The site posed a problem of mixed chemistry: a long, largely hydrophobic surface, interrupted by charged side chains and bordered by loops with exposed backbone. A binder had to cover the nonpolar patches while accommodating the polar groups among them.

The target was a chemotaxis phosphatase CheX-like domain-containing protein from Bacteriovoracales, possibly a single domain of it: MILLLISIKGLIIMSDNYFVKFSKPFLDALSETFEMMVQTKISAHSPKIKTNNVAHGDITALIGMNGKVERDGQEKDFKGLMAISWPEDMYVKLAGRMLFEEYTEYCEDIADSGAEICNIVMGNAKNGLTPLGYKIDMATPSTVRGKNHEIKYPAKTTVVEITLSCDLGDFSLELCYQEHAINS

The starting design was a helical minibinder of 63 residues: GYSVDEYWGEIARALRNATQRVFDAIDEAERRLSPGRFLRLMERIEGNQNLPEILAMLQRAMA

Computed backbone of the complex, before any changes:
């Protein structure tokens, strides 16, 4: 019993600590990307631990990641996901800024704008993670559109949701991260 | 709101608060459940890193 409780609590504490360290390069990259590509500054509201799979927005762009991290002579597998969700009317305006054009409605010309943001944010975050011992395999971003669409997260991991504000409105960032030991 | 430069500390606070709720619920379950039921519940939780899911499992077991 005592060893099982130590294992349960120890895993949770370790996971929380590494989640926080993992998240910083993403927040920095997101802020920089919005300033450069959308010409806006972002600010954040208090984060929440997400309790369901329903996206907070009409359009979600998401990118998964996995790979290895080396710490103290030990190599571990990791998995993570970043998702960004927007109301559709905000997404149209945001895509217009990225493309230097005006759009009044969702169309195929802007369908990839969210995935492009994911690629840029993830690429910049990866640069911040490499010095920390991460070797990251990025997936291709995907996009989901629809009212009350759901996001498929990695199993048995905590998802942190952050509401962000800029001059175009409010949008949502979701992050999750977990590590697993590799047999040595 | 918070500036993004300060925000990762807020993520740490949110995770610590959720973790503390889980740990408090584990302590309460140990007090309220029989040793056998508590052991089986801990075995079900082992390896799970989803804090809301763990908390819901603990609360349901004590309802």
């Amino acid at each position: 019993m005592i060893l099982l409780l130590i294992s349960i609590k120890g895993l949770i504490i370790m996971s929380d600590n590494y989640f926080v360290k993992f998240s910083k390069p993403f927040l920095d990259a997101l802020s920089e990307t919005f300033e450069m590509m959308v010409q806006t500054k972002i600010s954040a509201h208090s984060p929440k631990i997400k309790t369901n799979n329903v996206a907070h927005g009409d359009i979600t762009a998401l990118i998964g990641m996995n790979g290895k991290v080396e710490r103290d002579g030990q190599e571990k597998d990791f998995k993570g996901l970043m998702a960004i969700s927007w109301p559709e009317d905000m997404y149209v305006k945001l895509a217009g800024r990225m493309l230097f054009e005006e759009y009044t409605e969702y169309c195929e010309d802007i369908a990839d704008s969210g995935a492009e943001i994911c690629n840029i944010v993830m690429g910049n975050a990866k640069n911040g993670l490499t010095p920390l011992g991460y070797k990251i395999d990025m997936a291709t971003p995907s996009t989901v559109r629809g009212k009350n669409h759901e996001i498929k997260y990695p199993a048995k991991t905590t998802v942190v949701e952050i509401t962000l504000s800029c001059d175009l409105g409010d949008f949502s960032l979701e992050l999750c991260y977990q590590e697993h030991a590799i047999n040595s | 709101g918070y500036s993004v430069d300060e925000y990762w500390g807020e993520i740490a606070r949110a995770l610590r608060n959720a973790t503390q709720r889980v740990f408090d619920a584990i302590d309460e379950a140990e007090r309220r459940l029989s040793p056998g039921r508590f052991l089986r519940l801990m075995e079900r939780i082992e390896g799970n890193q989803n804090l809301p899911e763990i908390l819901a499992m603990l609360q349901r077991a004590m309802a």

All structures and all gains or losses in binding were computed, and none was checked by experiment. Each variant was built on the current lead, initially the starting design, and compared with it.

## Variant 1: A12I+F38S+E53M

A12I+F38S+E53M was a far poorer predicted binder and was dropped. In the lead, binder A12 touched target V20, binder F38 covered target M1 and L5, and binder E53 only grazed target K156. The variant could not be placed reliably on the target, so its contacts offered no explanation and no single mutation could be blamed.

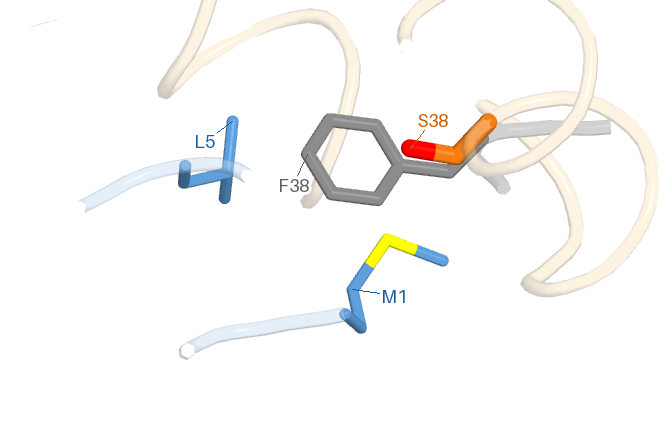
F38S beside target M1 and L5, with the old side chain gray, the new one orange and target residues blue. Each close-up shows one of several predicted models, with close polar atoms joined by dashes; some don't hold up in repeat predictions, and the text doesn't count them.

## Variant 2: A12Y

A12Y tied with the current lead in silico and was not kept. Tyrosine met target V20 just as alanine had, while binder I11 lost touch with target V160. This first-helix position apparently had room for a ring but gained nothing from it.

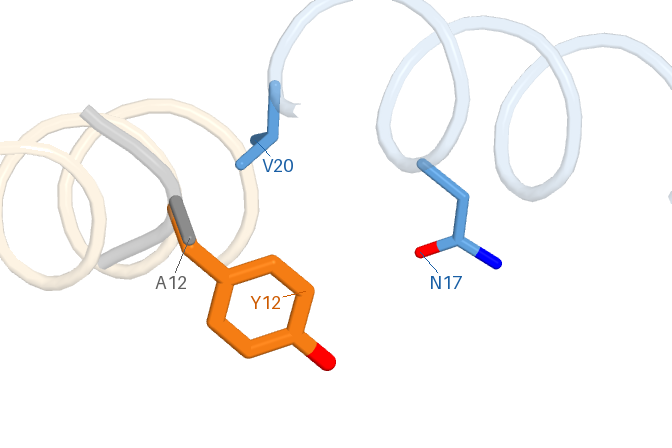
A12Y with target N17 and V20.

## Variant 3: F23W

F23W was predicted to diminish binding and was discarded. In the first helix, phenylalanine had rested against target K9, I12 and I13, whereas tryptophan missed I12. Binder I11 also traded target V160 for F19. The larger indole probably fitted this helical surface less closely.

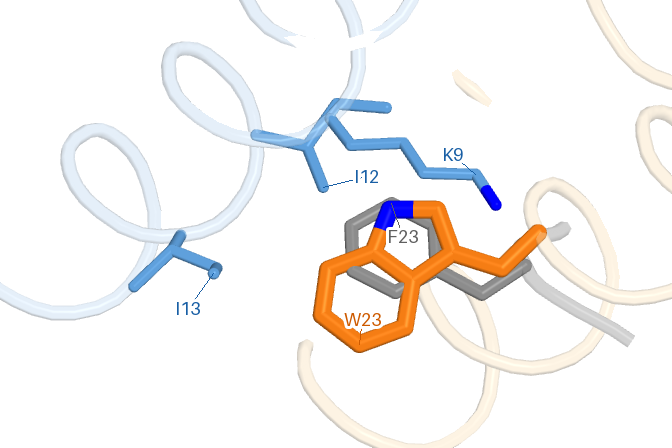
F23W with target K9, I12 and I13.

## Variant 4: P52Q

P52Q was level by the score and was not adopted. Both proline and glutamine, early in the third helix, lay against target I49 and T51. That contact did not seem to require a rigid ring.

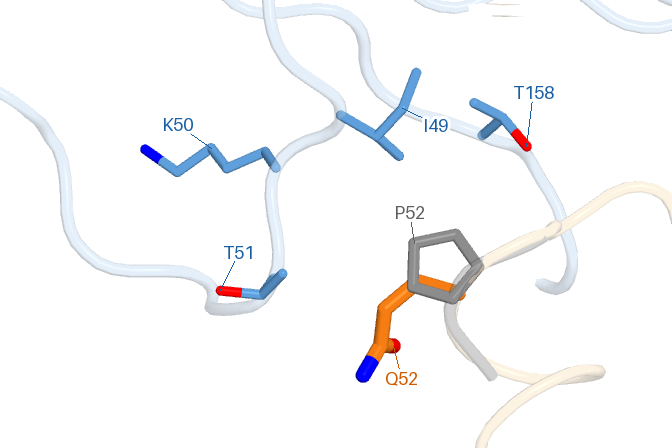
P52Q with target I49, K50, T51 and T158.

## Variant 5: W8Y+L15H+A18I

W8Y+L15H+A18I underperformed heavily in silico and was dropped. In the first helix, Y8 kept tryptophan's contacts with target V20 and K24, and I18 reached target I49 more fully than alanine had. H15 hydrogen-bonded to target D16 and still met F19, but gave up leucine's contacts with I49 and V160.

Binder T19 and Q49 also lost their hydrogen bonds to target D16 and S15, respectively. A polar imidazole in a mostly nonpolar pocket was a plausible cause, although L15H was never tested alone.

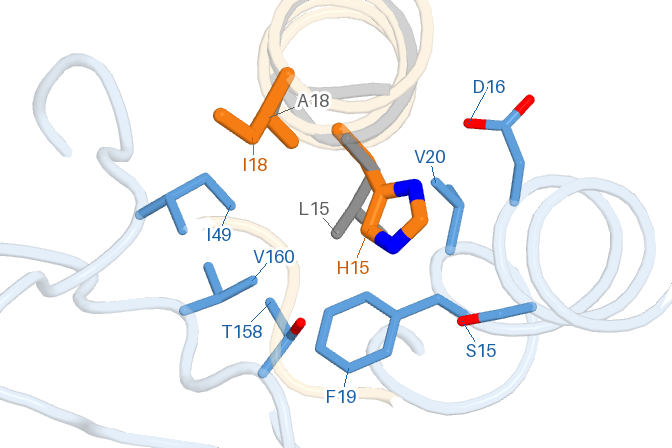
L15H and A18I near target D16, F19, I49 and V160.

## Variant 6: Q20R

Q20R left predicted binding about the same and was not kept. Neither side chain at this first-helix position made lasting contact with the target, so the added charge presumably had no partner there.

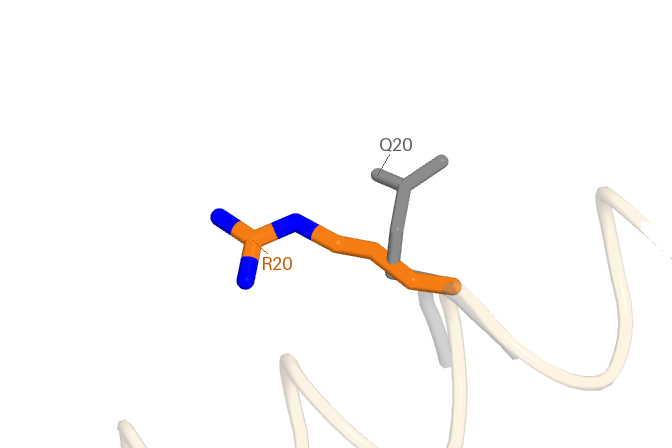
Q20R, with no target residue close enough to draw.

## Variant 7: N50A

N50A was comparable by the score, and the lead stood. Alanine preserved this loop residue's backbone hydrogen bond to target K156 and its contacts with K156 and T157, suggesting that the side-chain amide was dispensable. Several contacts elsewhere lapsed without evident cost, including a backbone bond between binder Q49 and target T158.

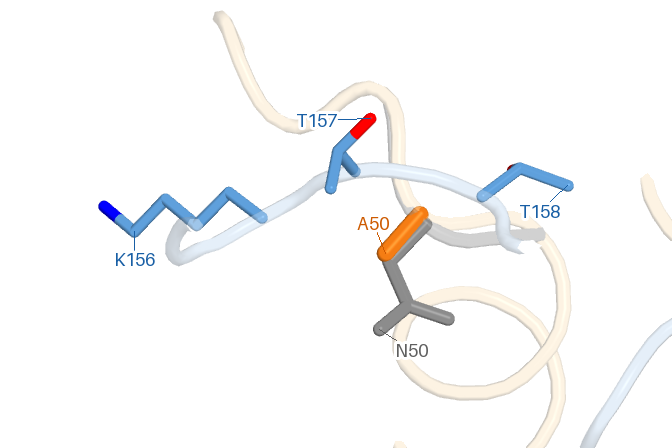
N50A with target K156, T157 and T158.

## Variant 8: F38L

F38L matched the current lead in silico and was not adopted. Leucine in the second helix retained target M1 but no longer reached L5. A smaller hydrophobic group appeared sufficient here.

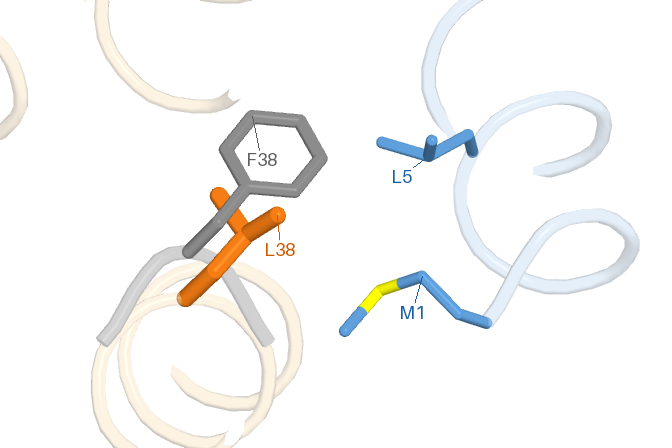
F38L with target M1 and L5.

## Variant 9: Q49H

Q49H was an equivalent predicted binder and was set aside. Histidine lost glutamine's hydrogen bond to target S15, still touched L11 and S15, and added Q178. The binder loop's backbone bonds to target K156 and T158 survived, and they may have mattered more than the side chain.

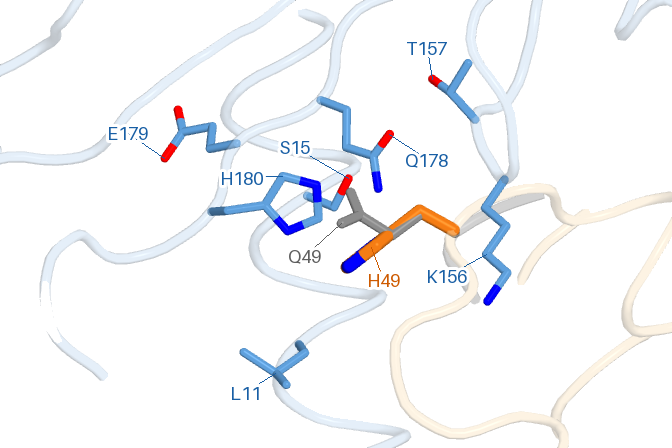
Q49H near target L11, S15, K156 and Q178.

## Variant 10: T19I

T19I was inferior by the score and was discarded. Threonine in the first helix had touched target I12 and hydrogen-bonded to D16. Isoleucine touched both but could not form that bond, which likely left the carboxylate poorly satisfied. Binder V4 and I11 also lost contacts, though the same losses had been tolerated with N50A.

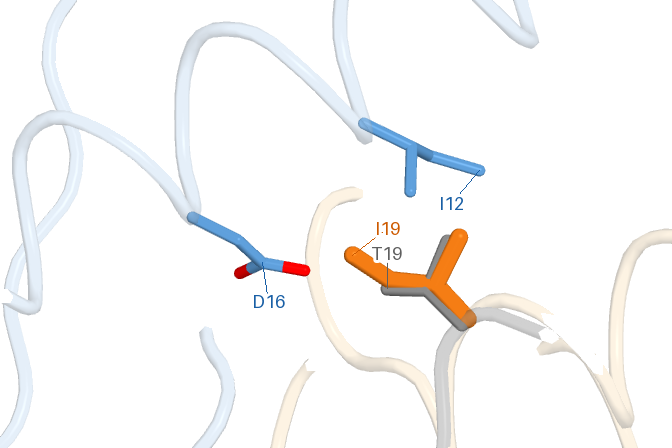
T19I with target I12 and D16.

## Variant 11: W8P+N17D+I26M

W8P+N17D+I26M was predicted to boost binding and became the current lead. All three mutations lay in the first helix. P8 kept target K24 and exchanged V20 for L27. M26 settled against target L5 and K9, which isoleucine had only brushed, while D17, like asparagine, made no lasting contact.

Binder L15, M42 and I45 lost contacts with target V160, L5 and I8, respectively. Proline may have been tolerated because it sat early in the helix, and flexible methionine may have fitted better than branched isoleucine, but their contributions could not be separated.

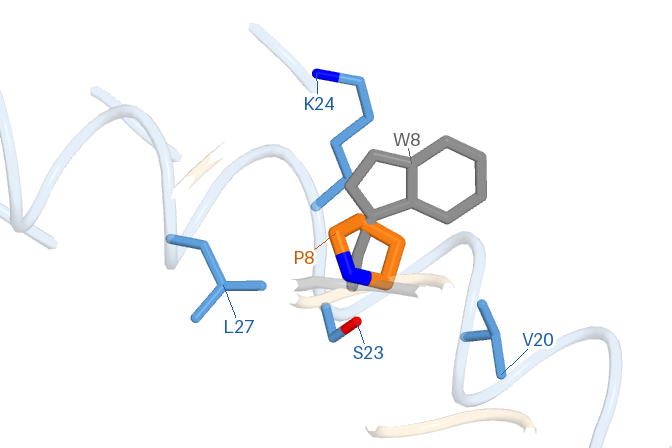
W8P with target V20, S23, K24 and L27.

## Variant 12: T19R

T19R outperformed the current lead in silico and was carried forward. Arginine replaced the hydrogen bond to target D16 with a salt bridge, retained I12 and added I13. Binder L15 regained target V160, and binder Q49 lay against target S15.

Together with T19I, this suggested that the position needed a polar partner for the aspartate. Arginine offered a positive tip on a stem long enough to cover the neighboring isoleucines.

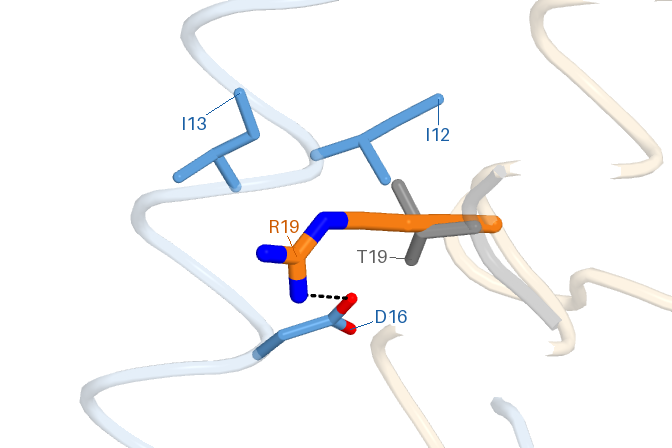
T19R with target I12, I13 and D16.

## Variant 13: M42W+Q49S+E53W

M42W+Q49S+E53W was a poorer predicted binder and was dropped. In the second helix, W42 kept target I8 but lost L4. S49 preserved the loop's backbone bonds but exchanged side-chain hydrogen bonds to target S15 and E179 for ones to K156 and Q178. W53, in the third helix, lost glutamate's marginal contact with target K156.

Binder I11, L15 and M26 lost target P47, I49 and K9, respectively, despite new contacts by binder M26 and E30. The binder may have shifted unfavorably, but no mutation was isolated as the cause.

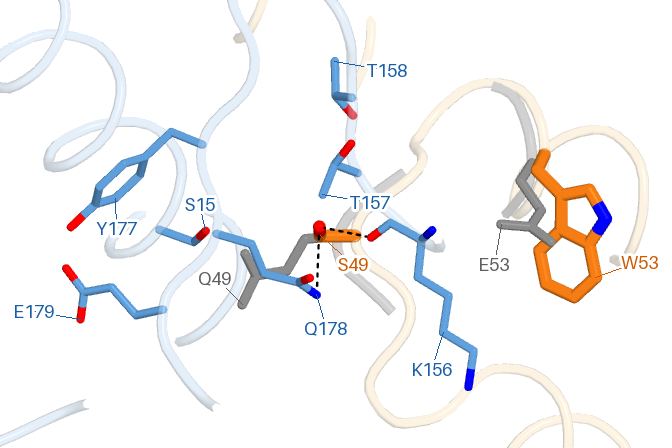
Q49S and E53W near target S15, K156, Q178 and E179.

## Variant 14: Y7L

Y7L was superior by the score and became the current lead. Leucine gave up tyrosine's contact and backbone-directed hydrogen bond with target H45 but retained L27, A44, P47 and I162. Binder Y2 gained contact with target A44, and binder I11 with I162. The smaller side chain probably let the first helix settle into this hydrophobic patch, outweighing the lost bond.

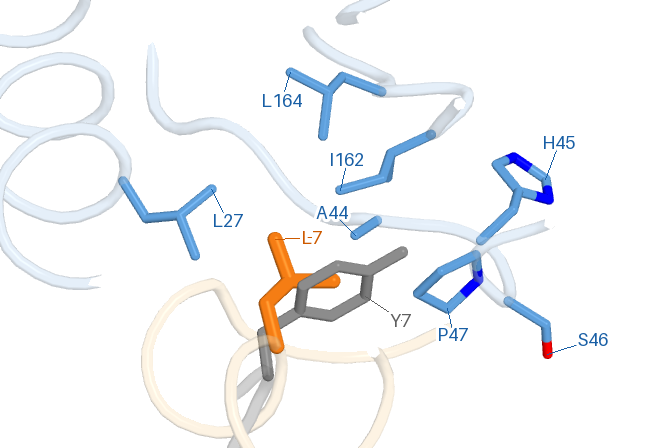
Y7L near target L27, A44, H45, P47 and I162.

## Variant 15: E43L

E43L made no clear difference to predicted binding and was not kept. Leucine in the second helix contacted target L4, which glutamate had scarcely reached. The added contact may have been too peripheral to matter.

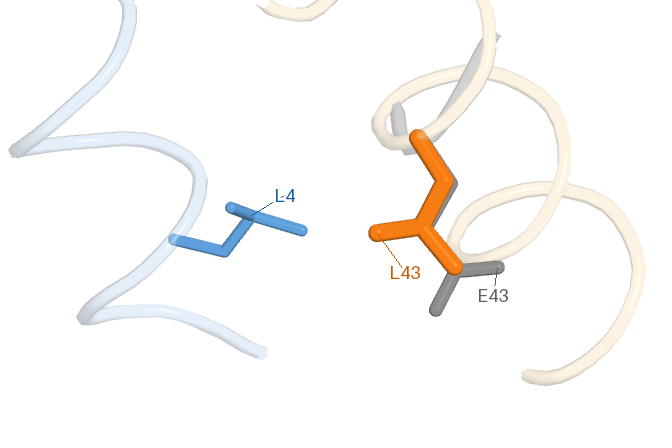
E43L with target L4.

## What the predictions favored

The best design was variant 14, carrying Y7L+W8P+N17D+T19R+I26M. It was a far better predicted binder than the start, with a confidently modelled interface: GYSVDELPGEIARALRDARQRVFDAMDEAERRLSPGRFLRLMERIEGNQNLPEILAMLQRAMA

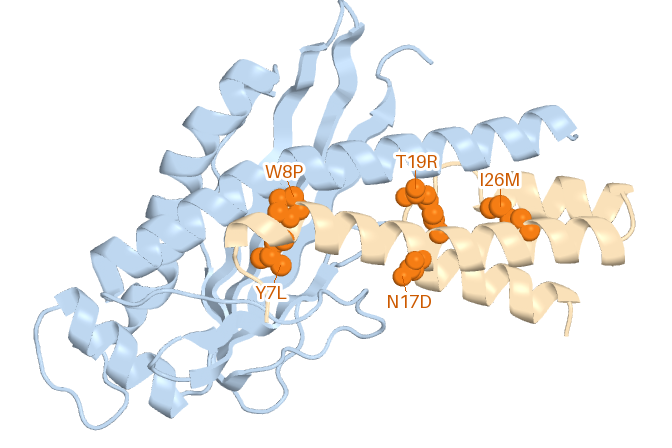
The final complex, with the target pale blue, the binder pale orange and side chains that differ from the start as orange spheres.

The predictions favored a first helix with closely fitting nonpolar side chains: leucine at binder position 7 against target L27, P47 and I162, and phenylalanine at 23 across target I12 and I13. Binder V4, I11 and L15 also lined this face, although none was varied alone. P8, D17 and M26 were supported only as a group. At binder position 19, arginine paired with target D16 was the preferred chemistry.

Beyond that helix, binder F38 and M42 covered the target's hydrophobic N-terminal end, with leucine also acceptable at 38. The loop at binder 49 and 50 hydrogen-bonded through its backbone to target K156 and T158 and tolerated some side-chain changes. The predictions argued against isoleucine at binder 19, tryptophan at 23 and, less certainly, histidine at 15, while the single changes tried at 12, 20, 43 and 52 offered no gain.